Client: The target is a DUF4825 domain-containing protein from Staphylococcaceae, or possibly one domain of it: MKTKLSFMSLLVGIMLLSACSGGSDDNLMDMGSLTEGSWMGYNGEAVENEEMMTTDYIDYDPSNTYEINRSSYVSYFNGEDFIETIQYSGEPPMTLNTVEEADRIMVSFNQYNEDSINLTTAE

The starting binder is this nanobody: QLQLVESGGGLVQAGGSLRLSCTASGSTDNMGWFRQGPGKEREFVAYILWSNGRTYYADSVKGRFTISRDNAKNTLYLQMNSLKSEDTAVYYCAAEAGKRDLRMVWGKGTRVTVSS

Predicted starting complex, target first:
């Protein structure tokens, strides 16, 4: 509300319109709901790793193009039904594969990237 | 740079067995096998953790495939039993080479064809 959301509350009007193109406040990840100590593995089972963090479900629309700026595992779901986990790494931005059946995802990442990792839509 | 070299692919009759090998040129962390069948996307087959040797399998291969690792030889194996035509694919070895940045290294693949 104040200075963080507060940047938004104090900078109304044209600045909000200009900021619709992206940045860290466009992050689709909910950094307040992280599970620590595991990643969602390739078969949908949690794999213990004390350096890893995993988000809760994030709404996913396969008609959008998504980008992630840090190496991660992205797990795709239809409802609560696990579809697959895909590992993304390399030079940012990394474009997520389109998984047509999915309606939500989870992102697992190394805790050292917690303050810098962004998941965004690209137009 | 870390390199992964697969071997052991070939033509095999349905119901047969085949063992794939993957030799790494340097240190690795977790390793696994992925495959890509004709007209399909690459899919997960099996994964093995460096830390404790725990294994994970795709449902389609559980009970038929076994992943294992010989650390002294820096070699990953995939024993494939009771092969089916739907197992026909290029099989890729993969290894993690960075903990913070999760860098994944891929082999060039080895082809497995299961004839009916």
């Amino acid at each position: 509300m104040k200075t963080k959301l507060s940047f938004m509350s104090l900078l109304v009007g044209i600045m909000l319109l200009s900021a619709c193109s992206g940045g860290s406040d466009d992050n689709l990840m909910d950094m307040g709901s992280l599970t620590e100590g595991s990643w969602m593995g390739y078969n949908g089972e949690a794999v213990e790793n004390e350096e890893m963090m995993t988000t809760d479900y994030i709404d996913y629309d396969p008609s959008n193009t998504y980008e992630i700026n840090r190496s991660s595992y992205v797990s795709y779901f239809n409802g609560e039904d696990f579809i697959e986990t895909i590992q993304y790494s390399g030079e940012p931005p990394m474009t997520l594969n389109t998984v047509e059946e999915a309606d939500r995802i989870m992102v697992s990442f190394n805790q050292y990237n917690e303050d810098s990792i962004n998941l965004t839509t690209a137009e | 740079q870390l390199q992964l070299v697969e071997s052991g692919g070939g033509l095999v009759q349905a119901g047969g067995s085949l063992r794939l090998s993957c030799t790494a040129s340097g240190s690795t962390d977790n390793m696994g096998w992925f495959r890509q069948g004709p007209g399909k996307e690459r899919e997960f087959v099996a994964y093995i953790l460096w830390s404790n040797g725990r294994t994970y399998y795709a449902d389609s291969v559980k009970g038929r495939f076994t992943i294992s690792r010989d650390n002294a030889k820096n070699t990953l194996y995939l024993q494939m039993n009771s092969l089916k035509s739907e197992d026909t694919a290029v099989y890729y070895c993969a290894a993690e080479a960075g903990k913070r940045d999760l860098r994944m290294v891929w082999g060039k693949g080895t082809r497995v064809t299961v004839s009916s």

Where do they meet?

Consultant: On target strands and loops rich in aromatic residues. Numbering runs sequentially along each chain, without an antibody scheme. Binder F34, F44, Y47, L49 and Y56 cover the target stretch from W39 to V47. The binder's CDR3 loop puts L102 against target M52, S71, S72 and Y73, and R100 against target Y112. All structures and effects here come from computation, not experiment.

Client: Does D101->I with L102->F leave binding unchanged?

Consultant: No, predicted binding goes down. Binder I101 gives up a backbone hydrogen bond to target S71 and leans on target Y112. Binder F102 takes over the S71 bond but loses leucine's contact with target M52 and its backbone bond to Q87. Either mutation could be responsible.

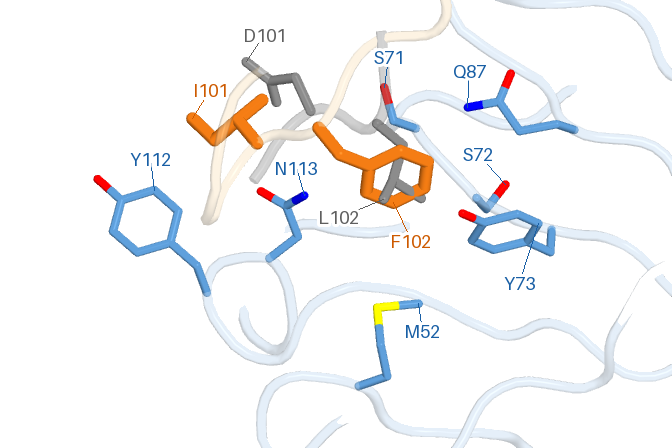
D101->I and L102->F near target M52, S71, Y73, Q87 and Y112, with old side chains gray, new ones orange and target residues blue. The close-ups each come from a single predicted structure, whose polar contacts are dashed; the text follows the consensus of the predictions, so the two can differ.

Client: Will R100->Y let the binder engage the target more strongly?

Consultant: No, less strongly, by the prediction. Tyrosine keeps arginine's packing against target Y112 and its backbone hydrogen bond to target N113, so the contacts don't explain the drop.

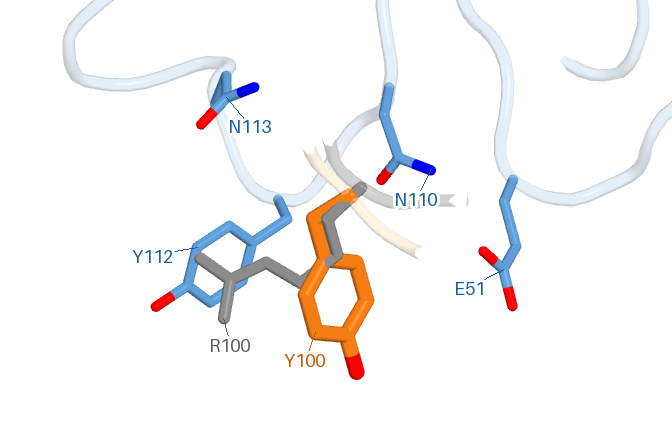
R100->Y beside target E51, N110, Y112 and N113.

Client: Tell me whether combining Y47->F, Y56->R and R100->H affects binding.

Consultant: It seems to: modelled binding weakens greatly. The original binder residues touch target W39 and Y42 (Y47), E45 and V47 (Y56), and Y112 and N113 (R100). The mutant can't be placed reliably, so which loss matters is unclear.

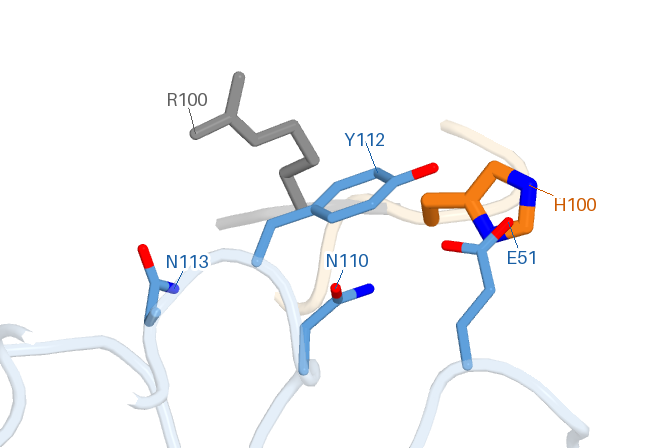
R100->H near target E51, N110, Y112 and N113, with the mutant laid onto the earlier pose.

Client: Do Y56->V, E96->R and L102->I leave binding unchanged?

Consultant: No, predicted binding falls sharply, and the mutant's position is uncertain. Binder E96, which hydrogen-bonds to target Y73, reverses its charge while two packing side chains change shape. Their effects can't be separated.

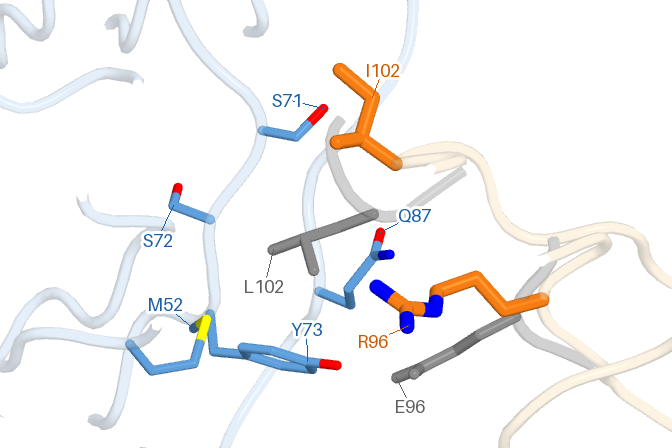
E96->R and L102->I overlaid on the earlier pose, near target M52, S71, S72, Y73 and Q87.

Client: Will Y56->M, G98->S and K99->Q make the binder engage more strongly?

Consultant: Yes, more strongly in the model, and this becomes the best design so far. Where binder Y56 rests on target E45 and V47, methionine reaches W39, G41, Y42 and N43 as well as V47. Its flexible chain plausibly follows this surface better than a rigid ring, though it isn't tested alone. Binder position 98 makes no lasting contact either way, and Q99 only grazes target N110. Backbone hydrogen bonds from binder positions 57, 99 and 100 are lost despite the gain.

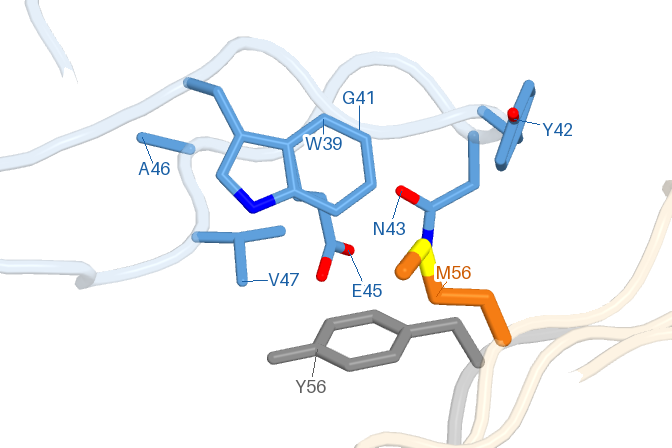
Y56->M among target W39, G41, Y42, N43, E45 and V47.

Client: On that new base, tell me whether L102->H affects binding.

Consultant: It seems to: computed binding weakens. Histidine keeps target Y73 and the backbone bond to Q87, but trades target S71 and S72 for M52 and N110. A polar ring may suit this spot less well than leucine, even with binder Q99 regaining its backbone bond to target N110.

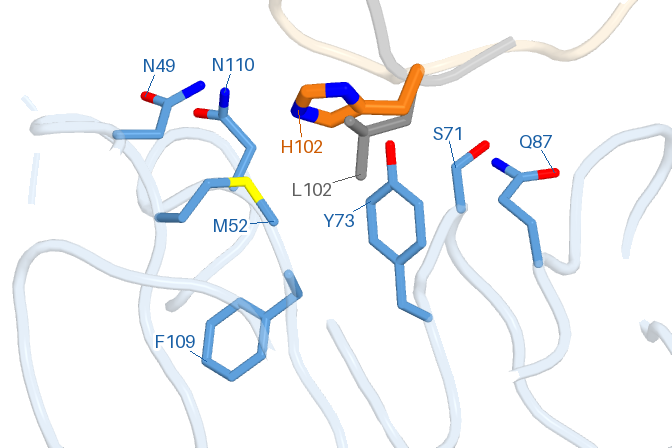
L102->H near target M52, S71, Y73, Q87 and N110.

Client: Does Y47->V with R100->H leave binding as it is?

Consultant: No, it is predicted to drop steeply, with no dependable bound arrangement. In the best design so far, binder Y47 lies against target W39 and Y42, while R100 touches target Y112 and forms a salt bridge with E51. Valine is smaller and histidine mostly neutral, so both patches may suffer.

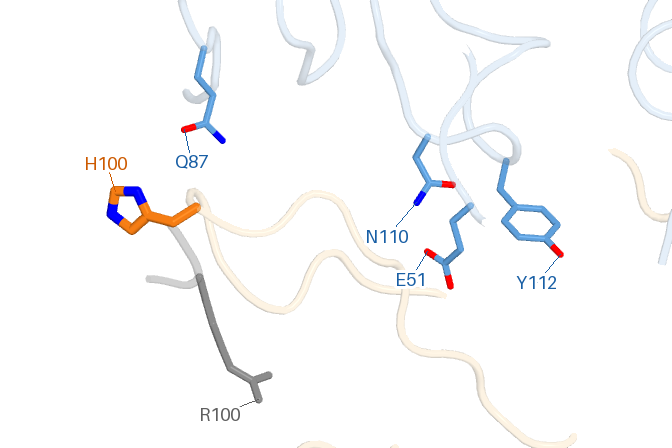
R100->H beside target E51, Q87, N110 and Y112.

Client: Will R100->F with M104->I give a stronger hold?

Consultant: No, a much weaker one is expected, and the new contacts are unresolved. Phenylalanine can't replace the salt bridge to target E51. Isoleucine might also disturb binder M104's packing on target Q87 and its backbone bond to S89.

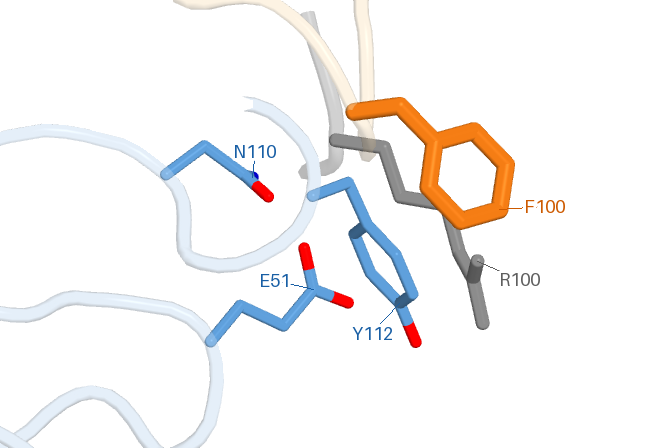
R100->F near target E51, N110 and Y112.

Client: Tell me whether L102->K affects how the binder binds.

Consultant: It seems to: predicted binding weakens severely, leaving no trustworthy placement. Binder L102 nestles against target S71, S72 and Y73, and burying lysine's charge there is probably costly.

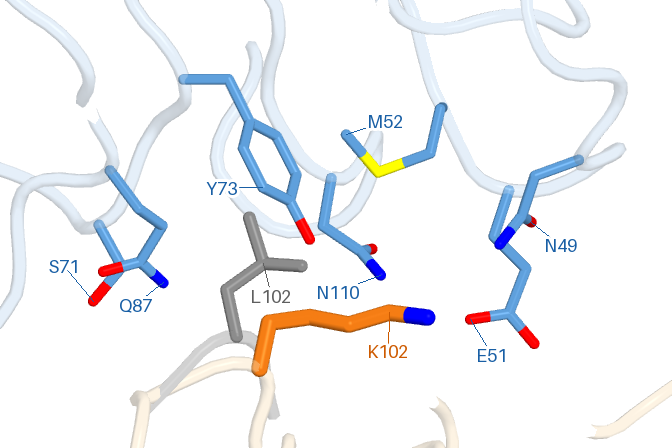
L102->K superimposed on the earlier pose, near target E51, M52, S71, Y73 and Q87.

Client: Do N30->P and L49->F leave binding unchanged?

Consultant: Yes, about unchanged in the prediction, so neither is kept. Binder P30 settles on target W39, which asparagine only brushes, and F49 meets target V47 as leucine does. Binder Y57 and E96 gain hydrogen bonds, but M56 loses target W39, G41 and Y42. The gains and losses may cancel.

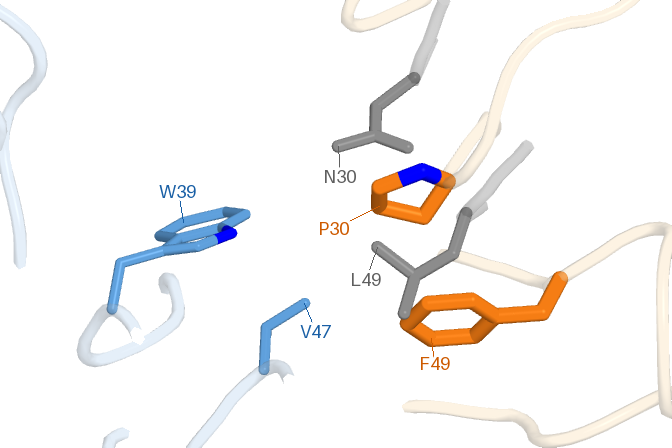
N30->P and L49->F with target W39 and V47.

Client: Will Q99->Y with R103->P let it engage more strongly?

Consultant: No, less strongly, as modelled. Binder Y99 swaps a faint touch on target N110 for packing on W39 and N49, while binder M56 loses target Y42. Binder position 103 stays marginal to target Q87 and S89, though proline may constrain the loop unfavorably.

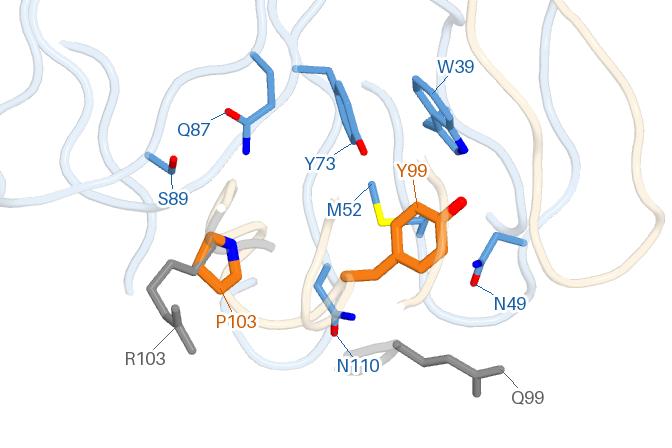
Q99->Y and R103->P near target W39, N49, Q87, S89 and N110, with the old binder laid onto the new pose.

Client: Tell me whether R100->Y affects binding now that it is made on the best design so far.

Consultant: It seems to: computed binding weakens greatly. Tyrosine still lies on target Y112, but the salt bridge to target E51 disappears. This single mutation suggests that arginine's charge or reach matters beyond its packing.

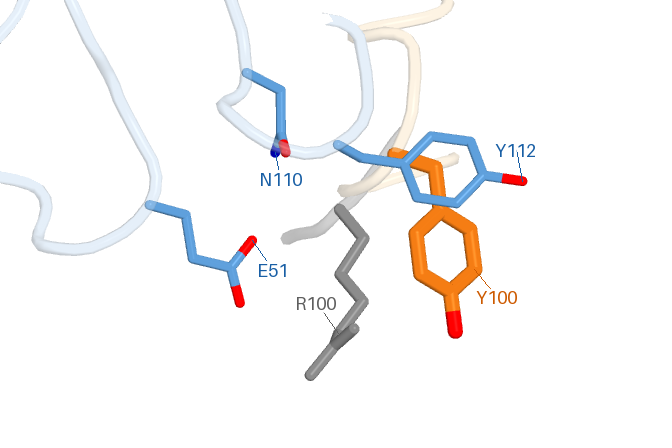
R100->Y with target E51, N110 and Y112.

Client: Does M56->H leave binding unchanged?

Consultant: No, predicted binding goes far down. Histidine keeps target V47 but loses W39, G41, Y42 and N43. Backbone hydrogen bonds return at binder Y57 and Q99 without compensating, which points to the value of methionine's broad packing.

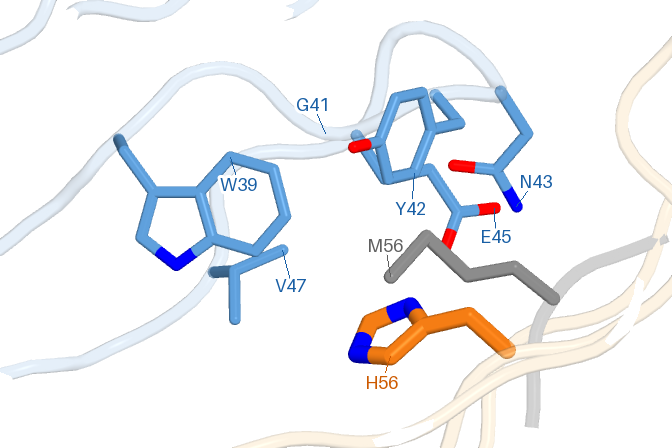
M56->H among target W39, G41, Y42, N43, E45 and V47.

Client: Will W50->S with R54->N strengthen the engagement?

Consultant: Yes, it is predicted to, and both are carried forward. Binder position 50 has no persistent target contact before or after. N54 gives up arginine's salt bridge to target E45 and its hydrogen bond to the backbone of target A46. The contacts don't account for this gain.

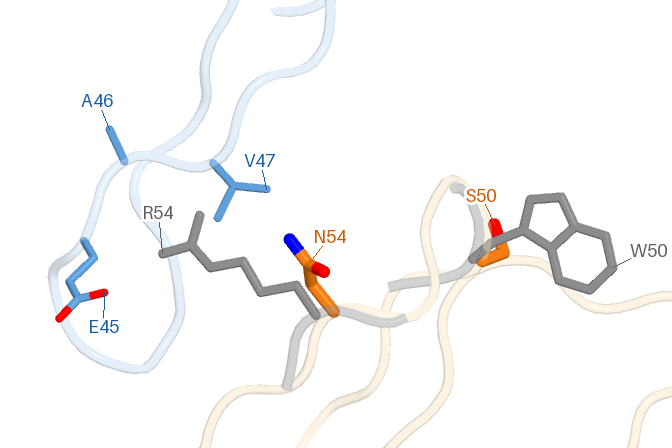
W50->S and R54->N near target E45, A46 and V47.

Client: Tell me whether M56->W with R103->Q affects binding.

Consultant: It seems to: modelled binding weakens sharply. Tryptophan sits on target E45 and V47, abandoning methionine's contacts with W39, G41, Y42 and N43. Binder position 103 hardly meets the target either way, so the bulky ring is the likelier cause.

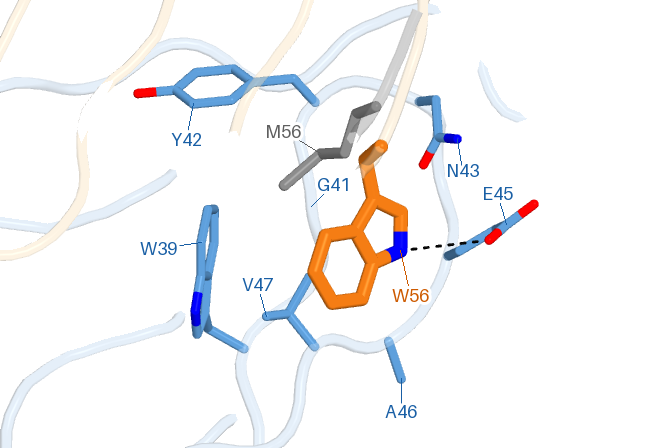
M56->W beside target W39, G41, Y42, N43, E45 and V47.

Client: Do M56->Y and R103->A leave binding unchanged?

Consultant: No, expected binding goes down. Tyrosine returns to target E45 and V47, leaving methionine's patch, while binder A103 remains peripheral. Binder F44 and Y57 gain contacts with target N43, and binder K62 forms a salt bridge with target E45, apparently without making up the loss.

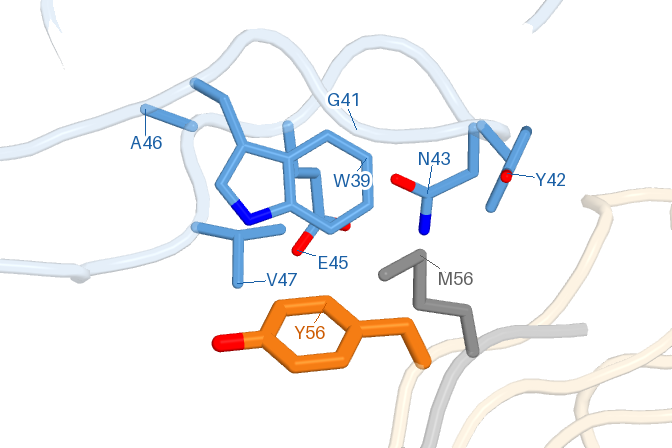
M56->Y near target W39, G41, Y42, N43, E45 and V47.

Client: Will L102->V let the binder engage more strongly?

Consultant: No, less strongly in the prediction. Valine keeps target S71, Y73 and the backbone bond to Q87, and touches M52, but loses S72. Being hydrophobic seems insufficient here; leucine's length and branching probably matter too.

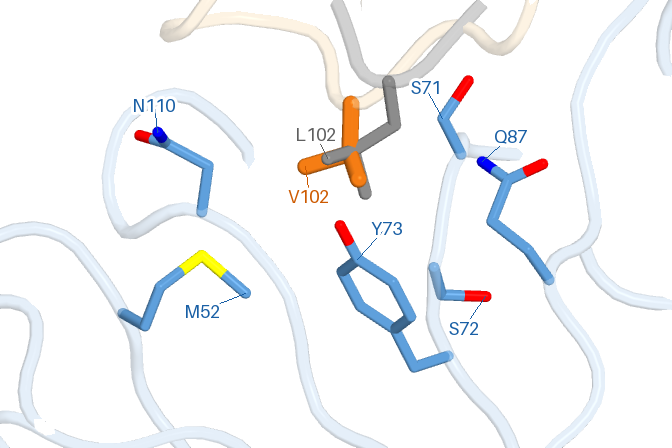
L102->V among target M52, S71, S72, Y73 and Q87.

Client: Tell me whether E96->L affects how the binder binds the target.

Consultant: It seems to: predicted binding improves, and the mutation is kept. Binder E96 hydrogen-bonds to target Y73, whereas leucine only skims it. No added contact explains the gain. Perhaps shielding glutamate's charge from water costs more than its hydrogen bond repays.

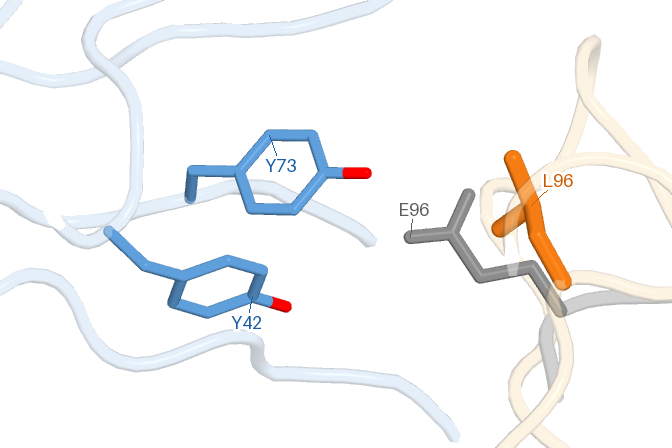
E96->L beside target Y42 and Y73.

Client: Which design comes out best overall?

Consultant: The one carrying W50->S, R54->N, Y56->M, E96->L, G98->S and K99->Q. It is predicted to bind far better than the start, with a confidently modelled interface. Its sequence is: QLQLVESGGGLVQAGGSLRLSCTASGSTDNMGWFRQGPGKEREFVAYILSSNGNTMYADSVKGRFTISRDNAKNTLYLQMNSLKSEDTAVYYCAALASQRDLRMVWGKGTRVTVSS

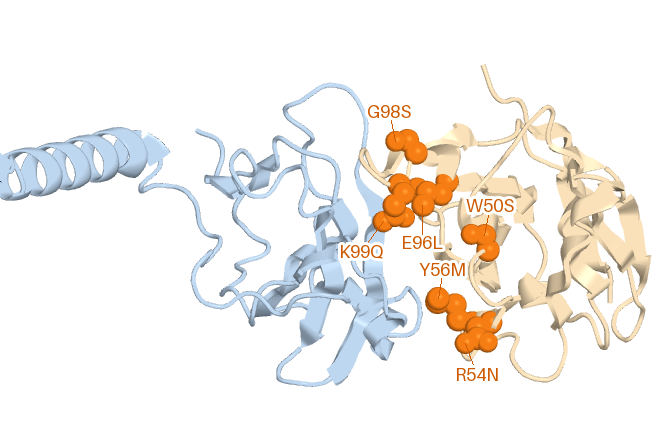
The whole final complex, with the target pale blue, the binder pale orange and side chains that differ from the start as orange spheres.

Client: So what does this target want from a binder?

Consultant: The predictions favor close packing on two patches. On the first, binder F34, F44 and Y47 set aromatic rings against target Y42, Y47 also meets target W39, and L49 covers target V47, though none of these is tested alone. Binder position 56 does best with flexible methionine, lying along target W39, G41, Y42 and N43.

On the second, they favor leucine at binder 102, against target M52, S71, S72 and Y73, and arginine at 100, against target Y112. That arginine's salt bridge to target E51 appears only in some models and is absent from the final one. Binder Q99 and D101 add backbone hydrogen bonds to target N110 and S71, and binder M104 rests on target Q87. At binder 96, neutral leucine is preferred to glutamate.

The predictions argue against rings at binder 56, 100 and 102, and against a charged or shorter side chain at 102. They also caution against choosing mutants for their polar contacts alone, since each predicted improvement here gives up a hydrogen bond or salt bridge.